Client: My target is an acyl carrier protein from Actinomycetes, or possibly one domain of it: MASIPQLGALEIAPLARDAWTEVLGHDRFTDQDFFFSVGGNSLAAIRLMRLLGGQLGVRLPVRMLFEQQSVELLAETAAAHLRELAVEDGAEPSQVQEEQAR

The starting binder is a nanobody: EVQLVESGGGLVQAGGSLRLSCVASGITVESAFLAWYRQPPGNERDWVATIDSVGILYADSVKGRFTVSRDNAKNTLYLQMNSLEPEDTATYYCWDVRRNIWGQGTLVTVSS

Modelled complex:
């Protein structure tokens, strides 16, 4: 099974919420709160993107969270990332390296 | 009360180096959760690097070329930028992540 899932932001948001709760150790936030304003730190950010990426079956660069800091924005950006990977047929190492590098 | 003041920006040729400073008051840089961001002309603000008590993270586009450090005696955060490229042209901002306080920015222009 090598297919990348075609999840939209609506399906990803609850997964992101659960990952935030697990990494932060609490659920006192809204989808519009910024991760770092509700207790996140740099280690928690790495753990979050690893956990969410694992649930989605892809690698998610930590840069996404530093630039799209809320559950809502992260879900939208992750959905777009999955669509991009599906068009390019699998996780291209050069694309992953380029996005991670920038 | 809390203020962040960036300096050290300027015009530099590609391949050159520049060190930016962020002088803080009202907080202690040693224990702060601070970040460098940059905004290229006409574009969105991009993350460059983050430093907190756990460690230092860099955007992959700058890793190996940029180095963050602190001088606790001067309560100052530094960004050492080496091997500069025209794509590094931007206004660079220091940000106190917890307090959501930004400095005024310092412009870096890298010419070819």
């Amino acid at each position: 099974m090598a297919s990348i899932p075609q999840l939209g932001a609506l399906e990803i948001a609850p997964l992101a919420r659960d990952a935030w709760t697990e990494v932060l150790g609490h659920d006192r936030f809204t989808d519009q709160d910024f991760f770092f304003s509700v207790g996140g730190n740099s280690l928690a950010a790495i753990r979050l993107m690893r956990l969410l990426g694992g649930q989605l079956g892809v690698r998610l660069p930590v840069r996404m969270l530093f630039e799209q800091q809320s559950v809502e924005l992260l879900a939208e950006t992750a959905a777009a990332h999955l669509r991009e990977l599906a068009v390019e047929d699998g996780a291209e190492p050069s694309q992953v390296q380029e996005e991670q590098a920038r | 009360e809390v203020q962040l003041v960036e300096s050290g920006g300027g015009l530099v040729q590609a391949g050159g180096s520049l060190r930016l400073s962020c002088v803080a008051s009202g907080i202690t840089v040693e224990s702060a959760f601070l970040a460098w961001y940059r905004q290229p002309p006409g574009n969105e603000r991009d993350w460059v690097a983050t430093i907190d008590s756990v460690g230092i993270l860099y955007a992959d586009s700058v890793k190996g070329r940029f180095t963050v450090s602190r001088d606790n005696a001067k309560n100052t955060l530094y960004l050492q930028m080496n091997s500069l490229e025209p794509e590094d042209t931007a206004t660079y901002y220091c940000w106190d992540v917890r307090r959501n306080i930004w400095g005024q920015g310092t412009l870096v222009t890298v010419s070819s």

Where do they meet?

Consultant: At a mostly helical patch around the target's Phe36 and Phe66. The binder's CDR loops lie against these rings and the target's Asn41, Ser42, Leu43 and Ile46, while framework Trp47 rests on the target's Arg63 and Phe66. Numbering is sequential along each chain, with no antibody scheme. All structures and binding outcomes here are computed, not measured. Each candidate is compared with the parent sequence, meaning the best design so far.

Client: The binder's Phe33, in CDR1, sits against the target's Phe36 and Asn41. Is p.Phe33Tyr an improvement over the parent sequence?

Consultant: No, it's a predicted step backward. No reliable pose emerges, so the cause is uncertain, but the added hydroxyl may be hard to accommodate beside the target's ring.

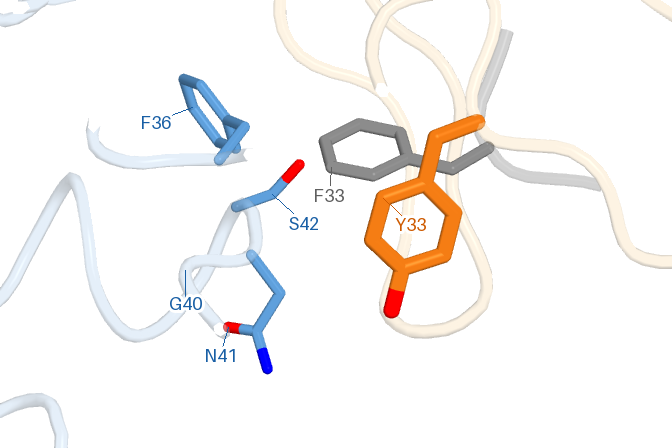
The p.Phe33Tyr site with target Phe36, Asn41 and Ser42; in all close-ups the old side chain is gray, the new one orange and the target's residues blue. The close-ups each come from a single predicted structure, whose polar contacts are dashed; the text follows the consensus of the predictions, so the two can differ.

Client: In CDR2, Leu57 touches the target's Ser42, Ile46 and Phe66. Should p.Leu57Thr be considered a downgrade?

Consultant: Yes, a large predicted downgrade, with no dependable placement of the binder. Threonine is shorter and more polar, and probably covers that greasy surface poorly.

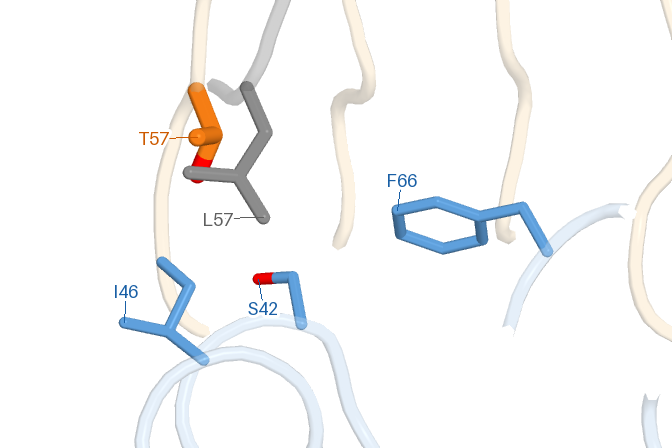
Mutation p.Leu57Thr beside target Ser42, Ile46 and Phe66.

Client: Take Phe33 again, against the target's Phe36 and Asn41. My colleague thinks p.Phe33Trp binds more poorly than the parent sequence. Is that true?

Consultant: The predictions side with your colleague, by a wide margin. The new contacts are unresolved, though the double ring may be too bulky here.

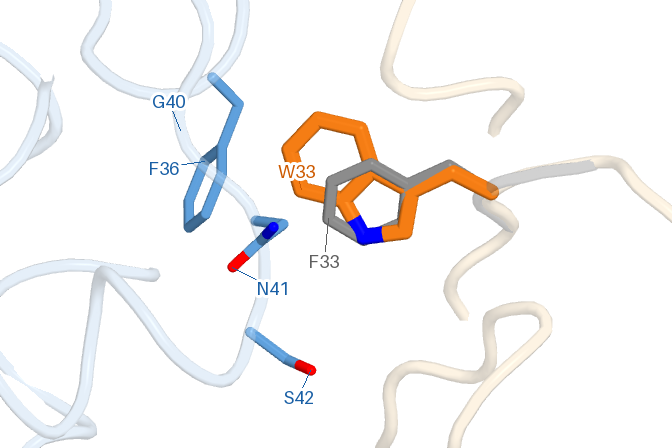
The p.Phe33Trp variant laid onto the parent's pose, with target Phe36, Gly40, Asn41 and Ser42.

Client: Thr50, in CDR2, leans on the target's Phe66. Does p.Thr50Ile make the binder stickier?

Consultant: No, it's predicted to be much less sticky, and its pose is uncertain. A more hydrophobic residue looks attractive next to a ring, but this position may need a hydroxyl or lack room.

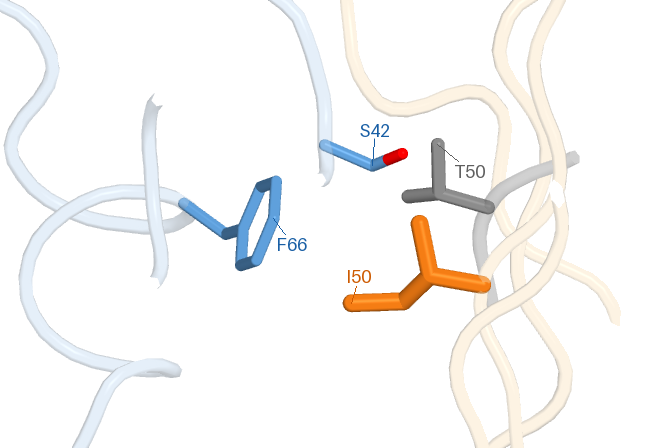
Mutation p.Thr50Ile near target Ser42 and Phe66.

Client: Arg98, in CDR3, hydrogen-bonds to the backbone of the target's Phe36 and Gly40. Does p.Arg98Glu lose affinity?

Consultant: Yes, much of the predicted affinity is lost, and no trustworthy pose remains. Arginine can donate hydrogen bonds to backbone carbonyls; glutamate's side chain cannot, and may be repelled by those oxygens.

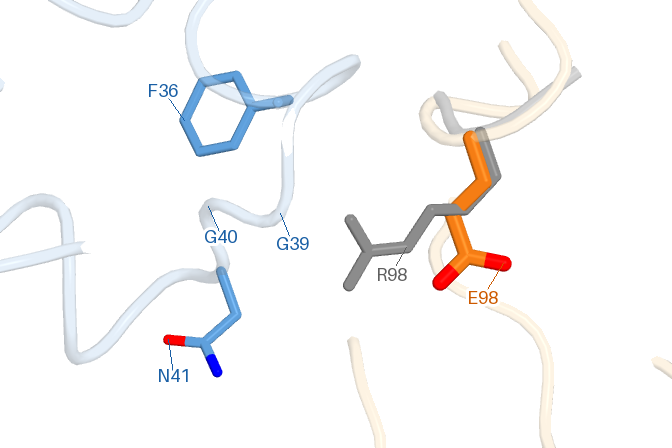
The p.Arg98Glu variant laid onto the parent's pose, with target Phe36, Gly39, Gly40 and Asn41.

Client: Gly55, in CDR2, only grazes the target's Ser42. Is complex formation favoured or disfavoured by p.Gly55Arg?

Consultant: Disfavoured, in the model. Without a settled pose I can only infer that a long, charged side chain is a poor match for the nearby target Leu43 and Ile46.

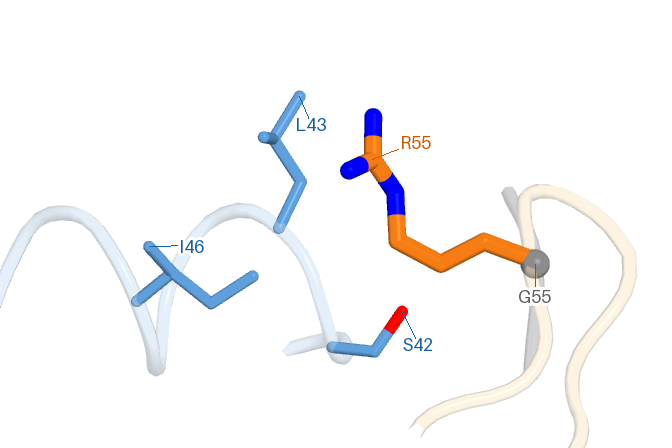
Mutation p.Gly55Arg beside target Ser42, Leu43 and Ile46.

Client: Is p.Phe33His an improvement? It replaces the ring that meets the target's Phe36 and Asn41.

Consultant: No, it's a big step backward in predicted binding, with no clear pose. Histidine is smaller and more polar. Together with tyrosine and tryptophan, it suggests that the position wants phenylalanine's size and fully nonpolar ring.

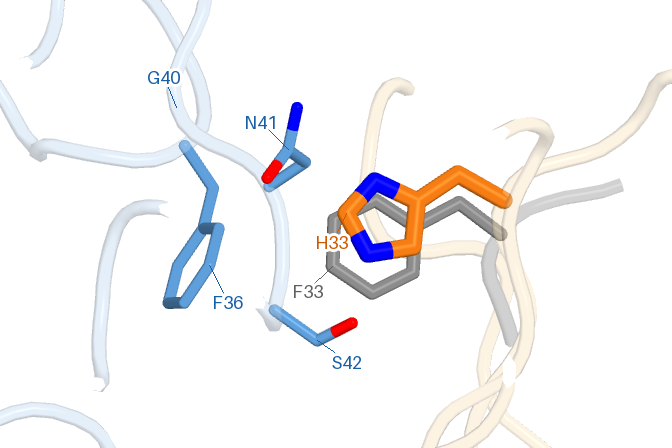
Mutation p.Phe33His among target Phe36, Gly40, Asn41 and Ser42.

Client: I would like to know whether p.Leu57Phe counts as a downgrade, given leucine's contacts with the target's Ser42, Ile46 and Phe66.

Consultant: Yes, a predicted downgrade, though milder than threonine. The arrangement is again uncertain. Phenylalanine stays hydrophobic, but its flat ring probably fits less well than a branched chain.

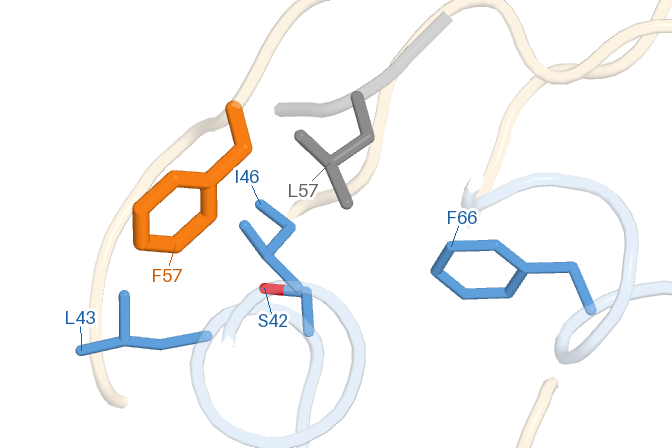
Mutation p.Leu57Phe among target Ser42, Leu43, Ile46 and Phe66.

Client: With p.Arg98Trp, the residue bonded to the target's backbone at Phe36 and Gly40 becomes aromatic. My colleague expects poorer binding. What is your opinion?

Consultant: Poorer binding is the prediction too, though less severe than with glutamate. The model cannot place this candidate reliably. Tryptophan avoids the negative charge, but presumably lacks arginine's flexible reach and multiple donors.

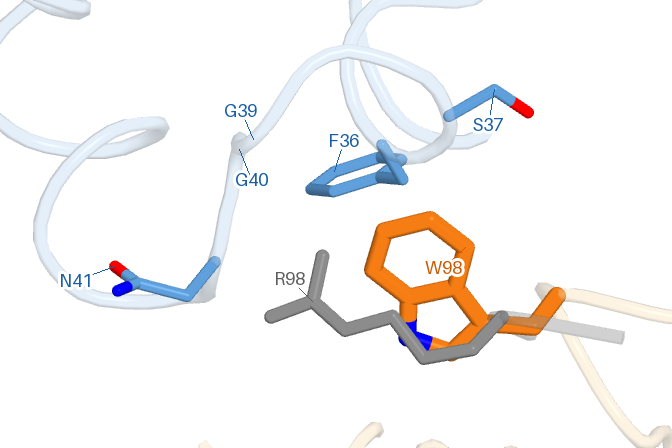
Mutation p.Arg98Trp beside target Phe36, Ser37, Gly40 and Asn41.

Client: Does p.Leu57Gly, which removes the side chain touching the target's Ser42, Ile46 and Phe66, make it stickier?

Consultant: No, far less sticky by prediction, with no convincing pose. Glycine likely leaves the hydrophobic patch uncovered and may loosen CDR2.

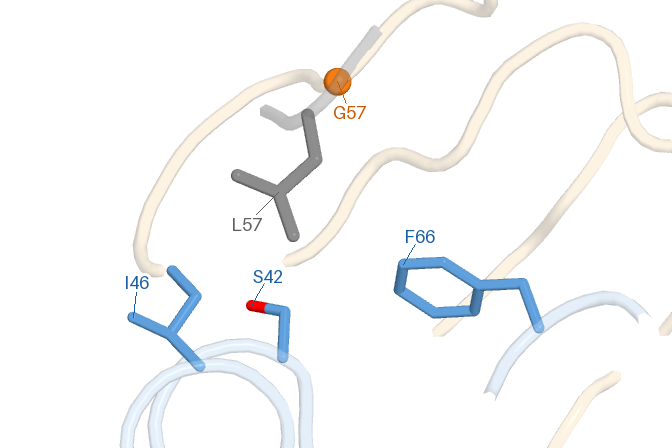
Mutation p.Leu57Gly facing target Ser42, Ile46 and Phe66.

Client: Back at Thr50, which rests on the target's Phe66, does p.Thr50Trp lose affinity?

Consultant: Yes, predicted affinity falls, and the geometry is unresolved. Crowding is plausible, but the smaller isoleucine fares worse still, so size alone is no explanation. Both also remove the hydroxyl.

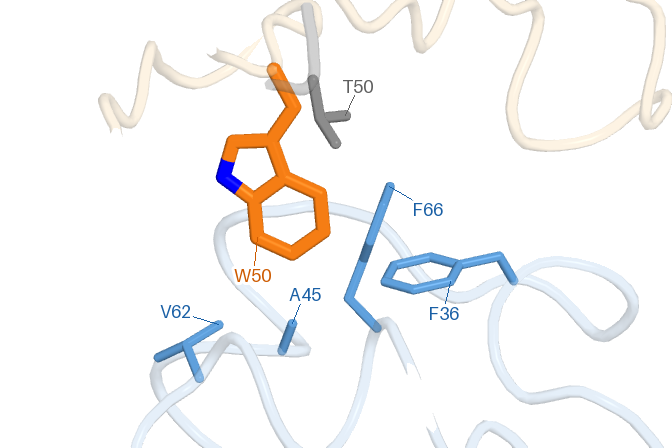
Mutation p.Thr50Trp among target Phe36, Ala45, Val62 and Phe66.

Client: Val97, in CDR3, contacts the target's Phe36. Is complex formation favoured or disfavoured by p.Val97Leu?

Consultant: Strongly favoured, according to the prediction. Leu97 touches both Phe36 and Phe66 on the target, so its extra reach probably lets it bridge the rings. Elsewhere, binder Tyr37 gains a hydrogen bond to target Gln69, and binder Asn100 settles against target Phe34. This candidate becomes the parent sequence.

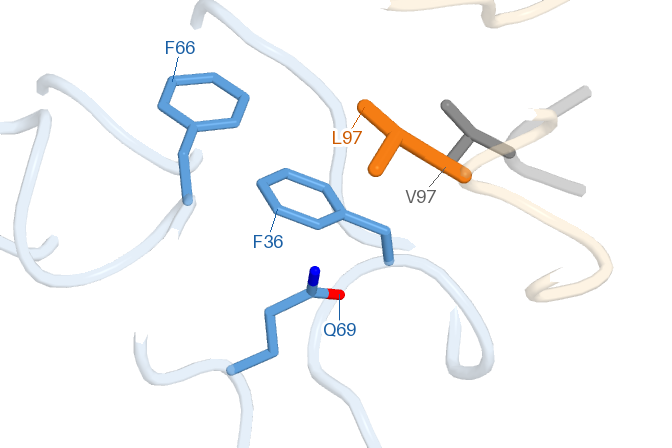
Mutation p.Val97Leu with target Phe36, Phe66 and Gln69.

Client: On that parent, is p.Leu57Ala an improvement? Leucine there has been contacting the target's Ser42, Ile46 and Phe66.

Consultant: No, it's a long step backward in the model, and no reliable pose survives. A methyl group is probably too short to cover the patch, even with Leu97 in place.

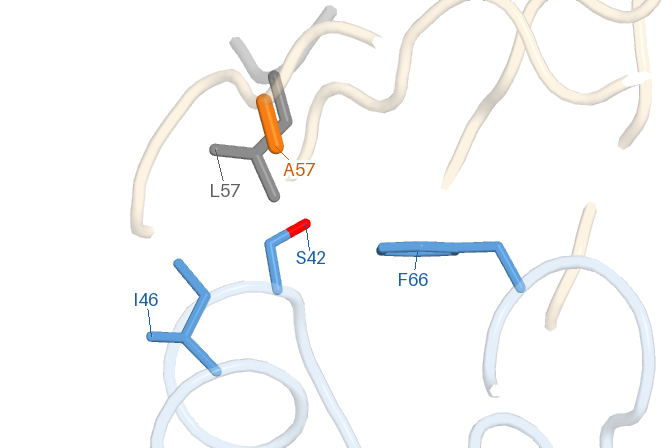
Mutation p.Leu57Ala facing target Ser42, Ile46 and Phe66.

Client: Thr50 still meets the target's Phe66. Should p.Thr50Ile be considered a downgrade with Leu97 present?

Consultant: Yes, again a large predicted downgrade, but now there is a pose to read. Ile50 still touches target Phe66. Binder Tyr37, however, loses its packing and backbone hydrogen bond with that residue, along with its bond to target Gln69, and bonds to target Glu67 instead. Binder Asp46 gains a salt bridge with target Arg63, and binder Asp52 packs against target Ser42. Isoleucine seems to shift the interface, and the new contacts apparently fail to repay the losses.

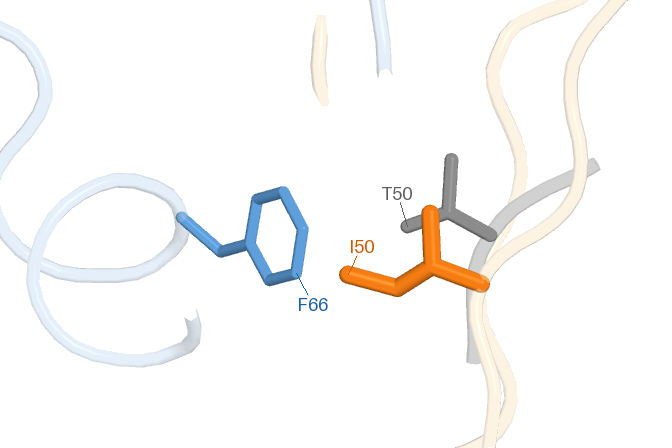
Mutation p.Thr50Ile against target Phe66.

Client: Glu30, in CDR1, has no lasting contact with the target. Is my colleague justified in thinking p.Glu30Ser binds more poorly?

Consultant: No, predicted binding is comparable. Ser30 makes no steady contact either, which likely explains the indifference. The parent sequence keeps Glu30.

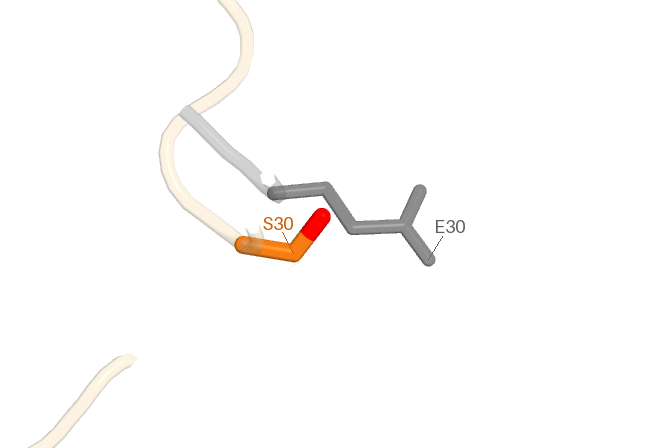
Mutation p.Glu30Ser, with no target residue close enough to draw.

Client: In the current parent, Gly55 makes no consistent contact with the target. Does p.Gly55Leu make the binder stickier?

Consultant: Yes, stickier in the model. Leu55 nestles against the target's Ser42 and Leu43, probably burying surface that glycine leaves exposed. Given arginine's result, the site appears to welcome a side chain if it is compact and hydrophobic. Leu55 joins Leu97 in the parent sequence.

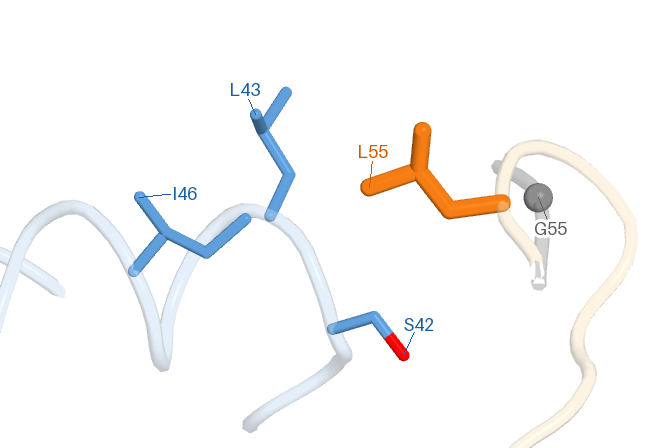
Mutation p.Gly55Leu beside target Ser42, Leu43 and Ile46.

Client: Does p.Thr50Ser, which trims a methyl from the residue resting on the target's Phe66, lose affinity?

Consultant: No, it gains predicted affinity and is carried forward. Ser50 keeps the contact with target Phe66, and binder Phe33 now reaches that ring too. Serine may let the surfaces close up while retaining the hydroxyl that isoleucine and tryptophan lack.

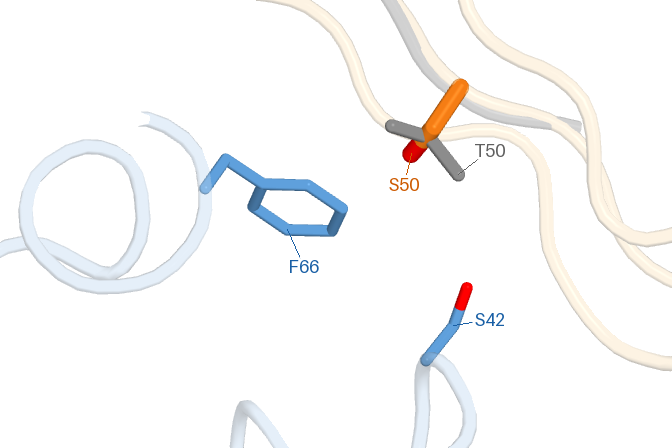
Mutation p.Thr50Ser near target Ser42 and Phe66.

Client: Which design comes out best overall?

Consultant: The one carrying p.Thr50Ser+p.Gly55Leu+p.Val97Leu. It is predicted to bind far better than the start, with a confidently modelled interface. Its sequence is: EVQLVESGGGLVQAGGSLRLSCVASGITVESAFLAWYRQPPGNERDWVASIDSVLILYADSVKGRFTVSRDNAKNTLYLQMNSLEPEDTATYYCWDLRRNIWGQGTLVTVSS

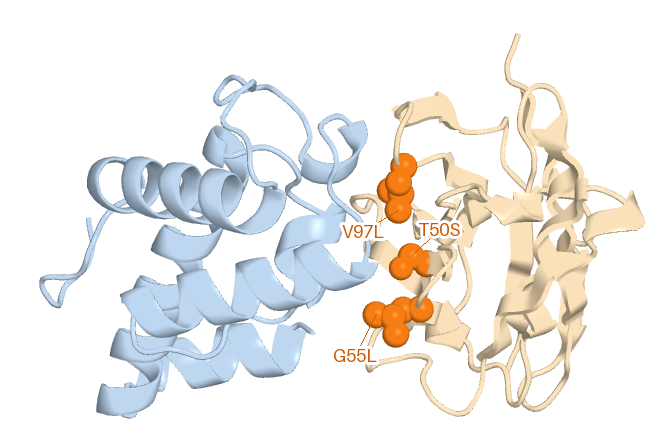
The whole final complex, with the target pale blue, the binder pale orange and the side chains at p.Thr50Ser+p.Gly55Leu+p.Val97Leu as orange spheres.

Client: So what does this target want from a binder?

Consultant: The predictions favour closely fitted nonpolar side chains around the target's Phe36 and Phe66. On the binder, Phe33 and Leu97 each touch both rings, while Leu57 covers target Ile46 and Phe66, and Leu55 extends the coverage to target Ser42 and Leu43. Binder position 50 does best small and hydroxyl-bearing, as serine.

Polar contacts frame this core. Binder Arg98 beats both alternatives tried, although its hydrogen bond in the final model is a backbone contact with target Ser37. Binder Asp52 bonds to target Ser42, Tyr37 to target Phe66 and Gln69, and Trp47 to target Glu67, but those three binder positions are untested by mutation.

The predictions argue against larger or more polar rings at binder position 33, shorter or aromatic residues at 57, isoleucine or tryptophan at 50, arginine at 55, and glutamate or tryptophan at 98. Near the target's rings, they favour fit over added bulk.